# Side-chain edits in a minibinder against a DinB superfamily protein

The binder covers a surface of its target, a DinB superfamily protein, built largely from loops, with neighboring helix and strand residues. Tryptophans and arginines lie there alongside small glycines and alanines.

Target sequence: MTWTAPEFEPIPTPRVGDERIQLVGLLQTSRRCLLHKCSGLTAEQLATRAVPPSDLSLLGLIRHCADVERHWFRRRFLGEWATLPLLYEDGAGGKQSFTAVDPARAADDHATLVAEWAAVDEALAGRGPDDGYHDRNLGEVSLRWVYHHVVTEYQRHCGHADLLRERIDGVVGL

The 64-residue minibinder meets this surface with two helices and a loop.

Starting sequence: PSEEYRELAEALAKYLYRLVPAGADAEINDAFNDVYDAYVYPEWFTPEEFAAVVDDTIELLERR

Folding the sequences together gives this model.
Amino acid sequence: MTWTAPEFEPIPTPRVGDERIQLVGLLQTSRRCLLHKCSGLTAEQLATRAVPPSDLSLLGLIRHCADVERHWFRRRFLGEWATLPLLYEDGAGGKQSFTAVDPARAADDHATLVAEWAAVDEALAGRGPDDGYHDRNLGEVSLRWVYHHVVTEYQRHCGHADLLRERIDGVVGL
Amino acid sequence: PSEEYRELAEALAKYLYRLVPAGADAEINDAFNDVYDAYVYPEWFTPEEFAAVVDDTIELLERR
């Protein structure tokens, strides 16, 4: 039986509510945006580098975004650098999320991203936008800023995902 | 930054990553964070700041 990526429907961002509600909602919208573009594709389709000469693939974006969330929320904001390794990178921040893509691992990589979402949500429970940390190279950084940074990463990559999906099977749209 | 410095930063980040276990020495952790950021986000650093991160890390490792 051939595995295909689970269906993820897009969801709207909240238009009302306090800032925390809106930031959390924007992150959820961004997460769903990426996996929506993966919906129904085979492992081989996800692994396809459909826009040469780019190494980008939908499966690479899945792997990359799992490490983006892990790195920014858990390793940097919560200070877990020493205890929480990256999932796909070797510590040098190289392009292994894209260059080491393997269709045989697609189901596991997809599930890993979803699991990282859950881990991030749990780790941030009870935190608000004004909570912060001291970053060695950025100075004082708020959780508000980290949310916006991660959302920006996702949305840039959703634009990449749009083009990748179109090249794979002609599906267009947000 | 120069190609040489970028290659050194990559090599140092990979090396330090292996040394950063749970409860690692704060000086090693700090060096790893700096080299990681320089390699991954070079646009956060001037060429002089990038070189300093690399040079300071090498000096740290040589004196240990």

Every structure and binding effect described here is computed, and none is an experimental measurement. Each mutant is compared with the baseline, the best design up to that point. Residues numbered above 64 belong to the target, and all others named belong to the binder.

1. How would binding shift if the binder took on F32Y? It is predicted to strengthen. On helix 2, phenylalanine rests against target W81 and G91. Tyrosine keeps both contacts and adds hydrogen bonds to R75 and the G91 backbone, so its hydroxyl may help by pairing with polar groups at the ring's edge. Binder Y36 also gains contact with A92, and W44 with N137. F32Y joins the baseline.

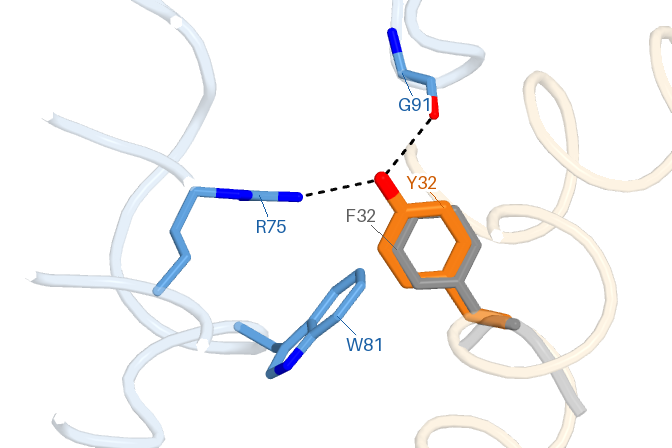
F32Y beside target R75, W81 and G91, with the old side chain gray, the new one orange and target residues blue. These views use one predicted model apiece and draw its polar contacts as dashes; the text follows the consensus of the predictions, so the two can differ.

2. Does A13I make this a weaker binder? Yes, the prediction is weaker binding. Alanine on helix 1 lies against target A92, whereas isoleucine meets G91. Binder K14 and Y36 lose contact with A92, and Y32 loses its bond to the G91 backbone. The branched side chain probably crowds this target loop.

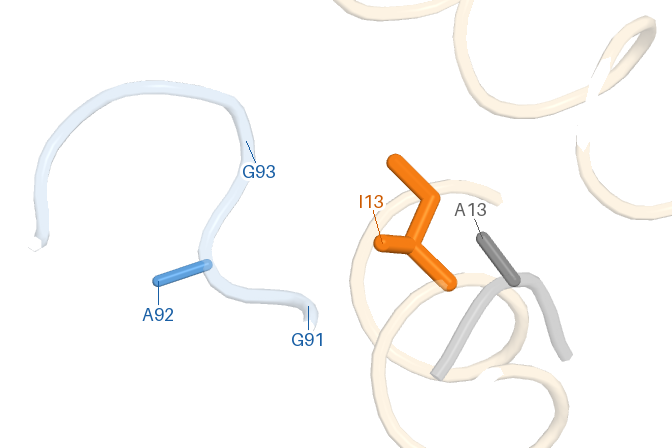
A13I with target G91, A92 and G93.

3. Is the Y36K mutant worse at binding than the baseline? Yes, it is predicted to be far worse. The helix 2 tyrosine nestles among target H71, W81, G91, A92 and G93. With lysine, the binder cannot be placed reliably. A flexible, charged chain presumably cannot replace the broad packing surface of a ring.

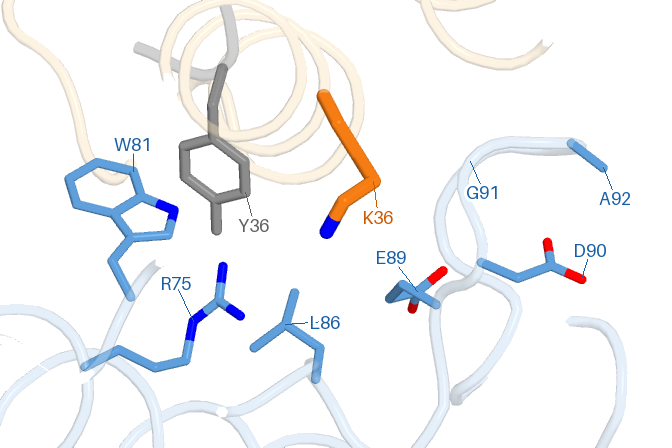
Y36K with target R75, W81, L86 and E89 through A92.

4. Suppose W44T were present. Would the design become a poorer binder? Yes, it is expected to. Tryptophan in the binder's loop spans target W72, N137 and L138. Threonine touches W145 instead, and the binder shifts. Binder Y17 and Y32 gain contacts with E89, and N33 with R75, but helix 1 loses others, including the salt bridge from K14 to D90. The large ring seems to help seat the binder.

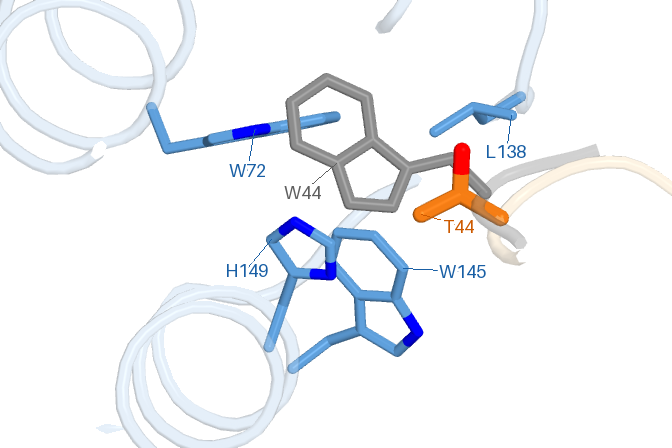
W44T with target W72, L138, W145 and H149, the old binder laid onto the new pose.

5. Which word fits binding by the A22Y mutant, stronger or weaker? Neither, as it is predicted to be about equal. Alanine on helix 1 only grazes target A82 and T83, while tyrosine lies against both and P85. The added contact brings no evident benefit, and the edit is not kept.

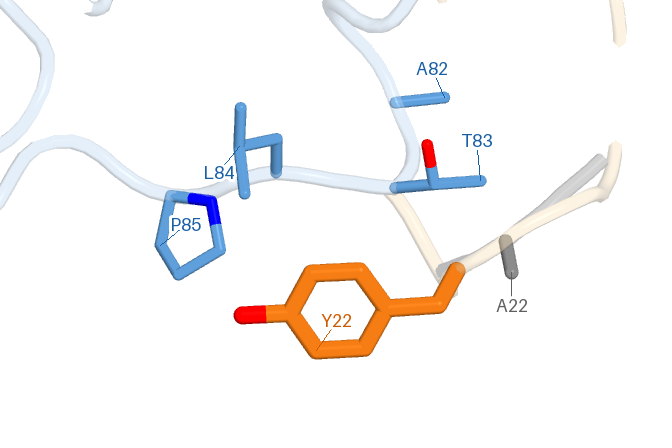
A22Y with target A82 through P85.

6. How would binding change with N33Q? It is predicted to strengthen greatly. In the baseline, this helix 2 asparagine contacts target W81. Glutamine, one methylene longer, reaches R136 as well. It may bridge the two more comfortably while staying polar, although this hardly explains so large a gain. N33Q is carried forward with F32Y.

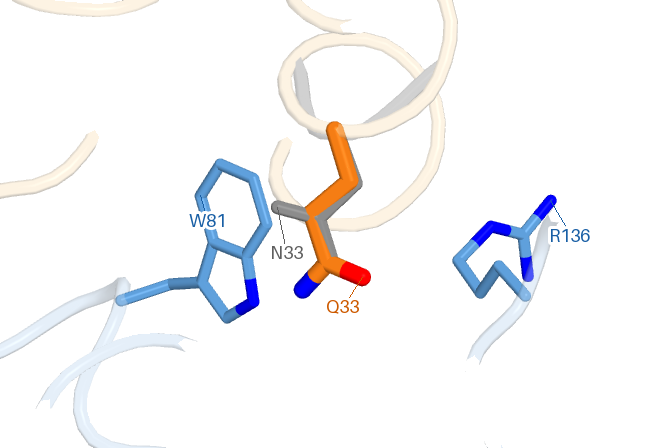
N33Q with target W81 and R136.

7. Does D34Y weaken the binder's hold? Yes, modelled binding is weaker. Aspartate on helix 2 forms a salt bridge with target R136 and a hydrogen bond with N137. Tyrosine merely leans on R136, and binder Y36, W44 and F45 also lose packing. A neutral ring appears to be a poor trade for the charge pair.

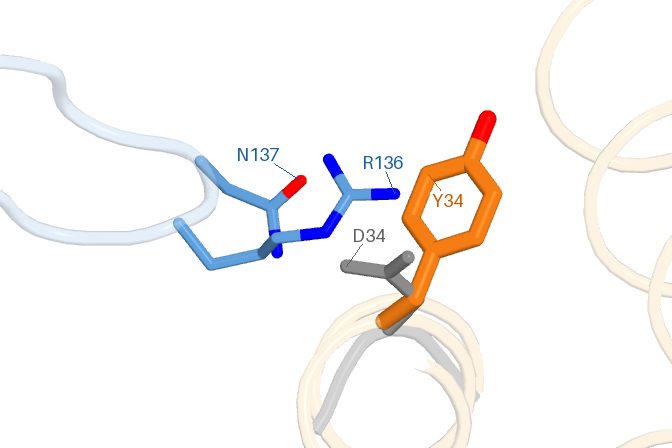
D34Y with target R136 and N137.

8. Is the D34R mutant worse at binding than the baseline? Yes, it is computed to be worse. Arginine also rests on target R136 without either of aspartate's polar links. The binder's Q33 backbone gains a hydrogen bond to N137, but W44 parts from R76 and N137. Both edits at position 34 suggest that R136 prefers an acidic partner.

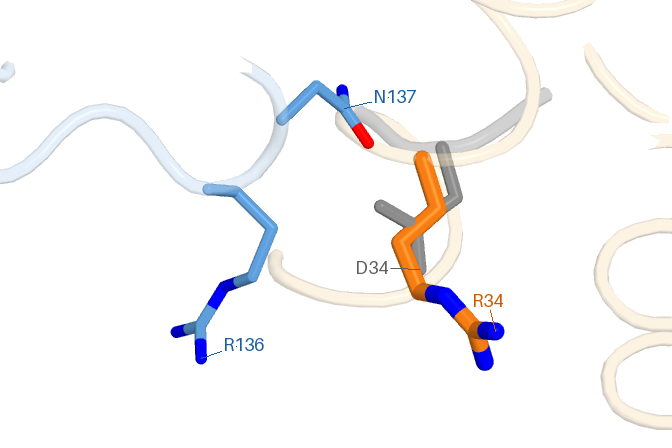
D34R with target R136 and N137.

9. Suppose the binder carried Y36F. Would it bind more poorly? No, it is predicted to do about as well. Phenylalanine retains target H71, W81, A92 and G93, losing only G91. Set beside the lysine result, this suggests that the ring matters more than the hydroxyl. The baseline keeps Y36.

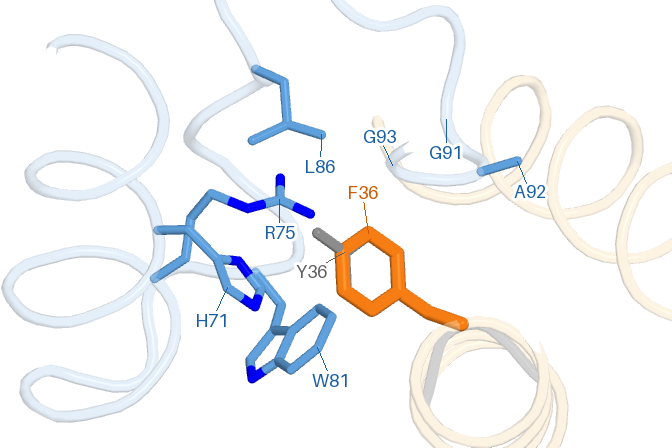
Y36F with target H71, R75, W81, L86, G91, A92 and G93.

10. Is stronger or weaker the word for binding with A22E? Neither, since the prediction is about equal. Alanine and glutamate both lack a lasting target contact at this helix 1 position, so the new charge probably sits in solvent. A22 stays.

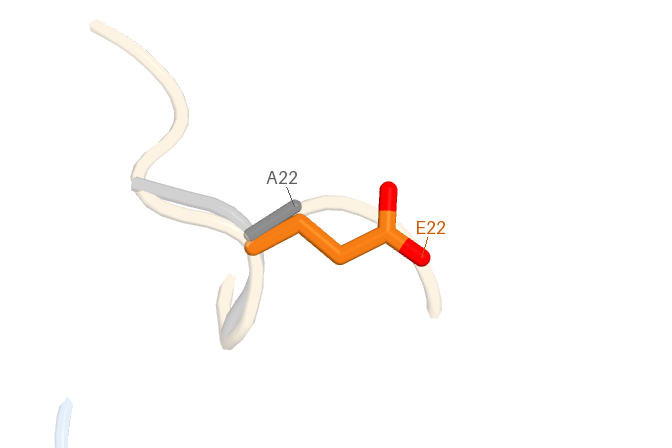
A22E, with no target residue close enough to be drawn.

11. How would binding shift if the binder took on Y32M? It is expected to stay about level. Methionine keeps contact with target W81 but gives up the hydrogen bonds to R75 and G91, while binder Y36 and V40 lose some packing. The contacts do not explain the tie, which cautions against treating tyrosine's hydrogen bonds as essential. Y32 remains.

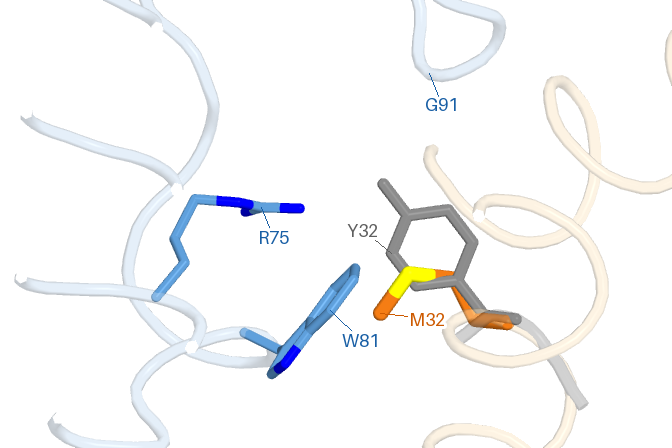
Y32M with target R75, W81 and G91.

12. Does Q33F make this a weaker binder? Yes, according to the prediction. Phenylalanine adds target R76 and D135 to glutamine's contacts with W81 and R136. However, binder Y32 loses its hydrogen bond to R75, Y17 leaves P85, and V40 leaves G93. A bulky nonpolar ring among charged residues may unsettle the wider interface.

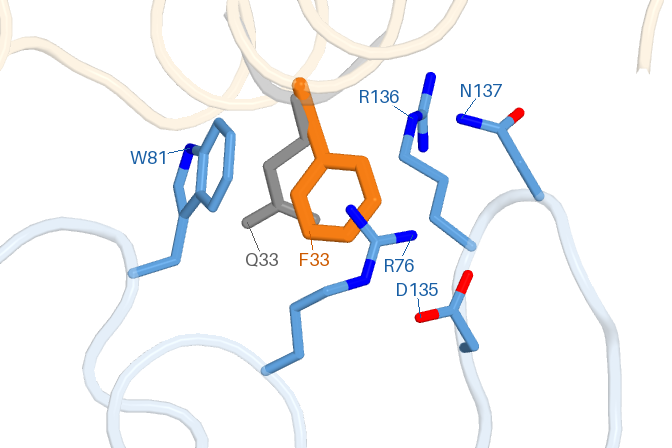
Q33F with target R76, W81 and D135 through N137.

13. Is the P21F mutant worse at binding than the baseline? No, it is predicted to be better. Proline on helix 1 scarcely reaches target A82. Phenylalanine lies along A82, T83, L84 and P85, and binder Y32 regains contact with G91. Covering this loop probably helps, and removing proline may also suit the helix. P21F enters the baseline.

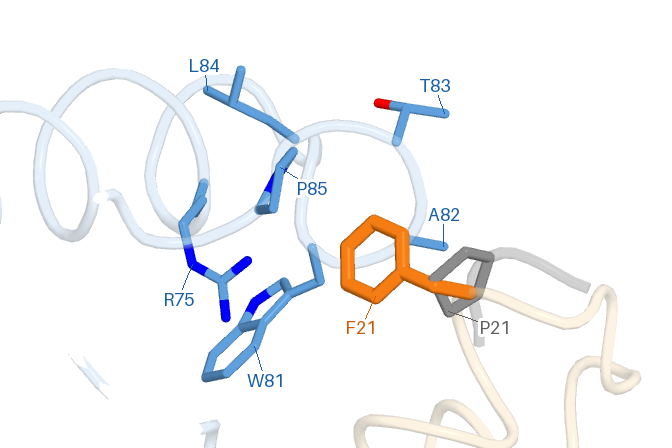
P21F with target R75 and W81 through P85.

14. Suppose F21Y were present. Would binding suffer? No, computed binding is about as good as before. Tyrosine keeps the ring's contacts, adds target W81, and hydrogen-bonds to R75 and the backbones of W81 and L84. Binder Y32 and Y36 lose contact with G91, perhaps offsetting those gains. F21 is retained.

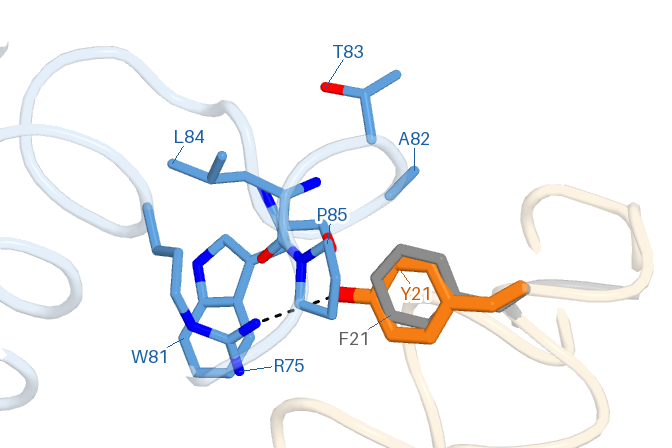
F21Y with target R75 and W81 through P85.

15. Which describes binding by the Y41W mutant, stronger or weaker? Weaker, by a large predicted margin. Tyrosine in the binder's loop both presses against target W72 and hydrogen-bonds to it. Tryptophan yields no dependable arrangement of the complex, so its contacts are unknown. It may be too bulky, or unable to reproduce that bond.

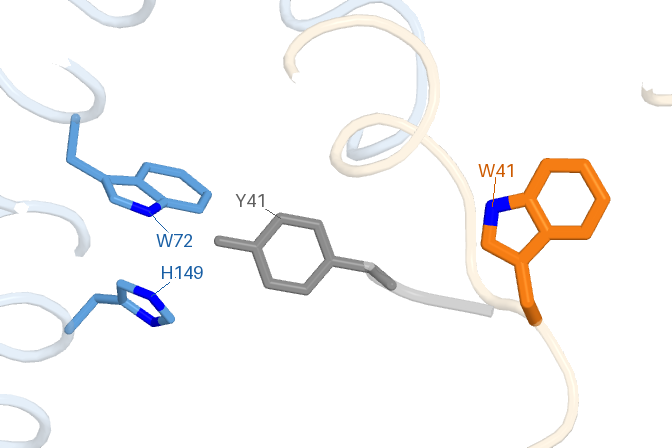
Y41W laid onto the earlier design's pose, with target W72 and H149.

16. How would binding respond to F21L? It is predicted to weaken sharply. Phenylalanine covers target A82 through P85, whereas leucine leaves the binder's placement uncertain. Since tyrosine is tolerated, a flat ring seems to suit this loop better than a branched chain. Lost contact alone does not explain the size of the drop, because earlier designs manage with proline.

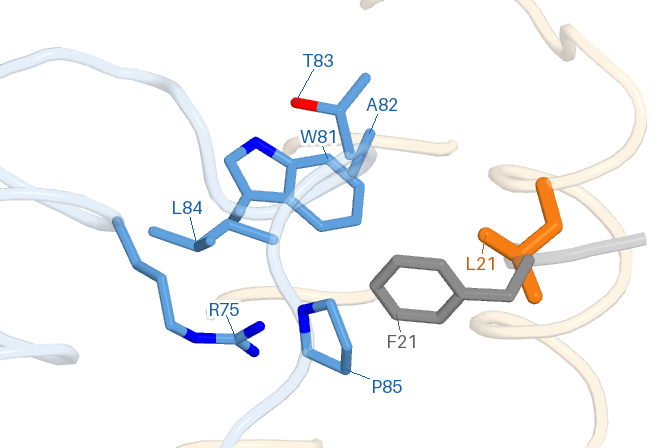
F21L with target R75 and W81 through P85.

17. Does Y36F make a weaker binder now that F21 is present? No, predicted binding is essentially unchanged. Phenylalanine again holds target H71, W81, A92 and G93 and lets go of G91, so the hydroxyl looks dispensable in this setting too. The edit is not carried forward.

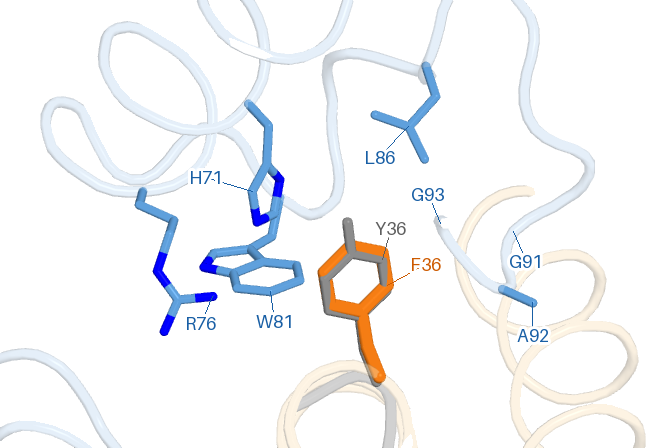
Y36F with target H71, R76, W81, L86 and G91 through G93.

The best design overall is P21F+F32Y+N33Q. It is predicted to bind far better than the start, with a confidently modelled interface.

Final sequence: PSEEYRELAEALAKYLYRLVFAGADAEINDAYQDVYDAYVYPEWFTPEEFAAVVDDTIELLERR

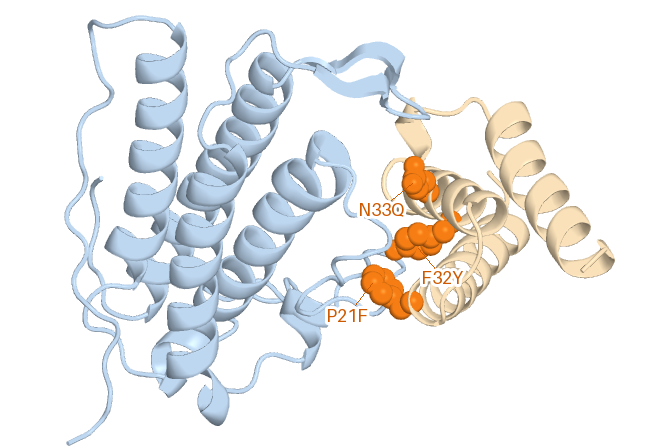
The final complex, with the target pale blue, the binder pale orange and the side chains of P21F+F32Y+N33Q as orange spheres.

The predictions favor a binder that lays aromatic rings over this surface: phenylalanine or tyrosine at position 21 along target A82 through P85, either ring at 36 between W81 and the G91 loop, and Y41 and W44 against target W72. Tyrosine at 32 outperforms phenylalanine, although methionine matches it in a later baseline. Near target R136, the preference is for glutamine at 33 and aspartate at 34. Binder K14, D30 and D37 form salt bridges with target D90, R136 and R76 respectively, but no edit tests them.

Position 22 tolerates both a ring and an acid. The predictions disfavor branched bulk at 13, leucine at 21, phenylalanine at 33, loss of the acid at 34, lysine at 36, tryptophan at 41 and a small side chain at 44. Added contacts seem most useful when they leave the rest of the interface intact.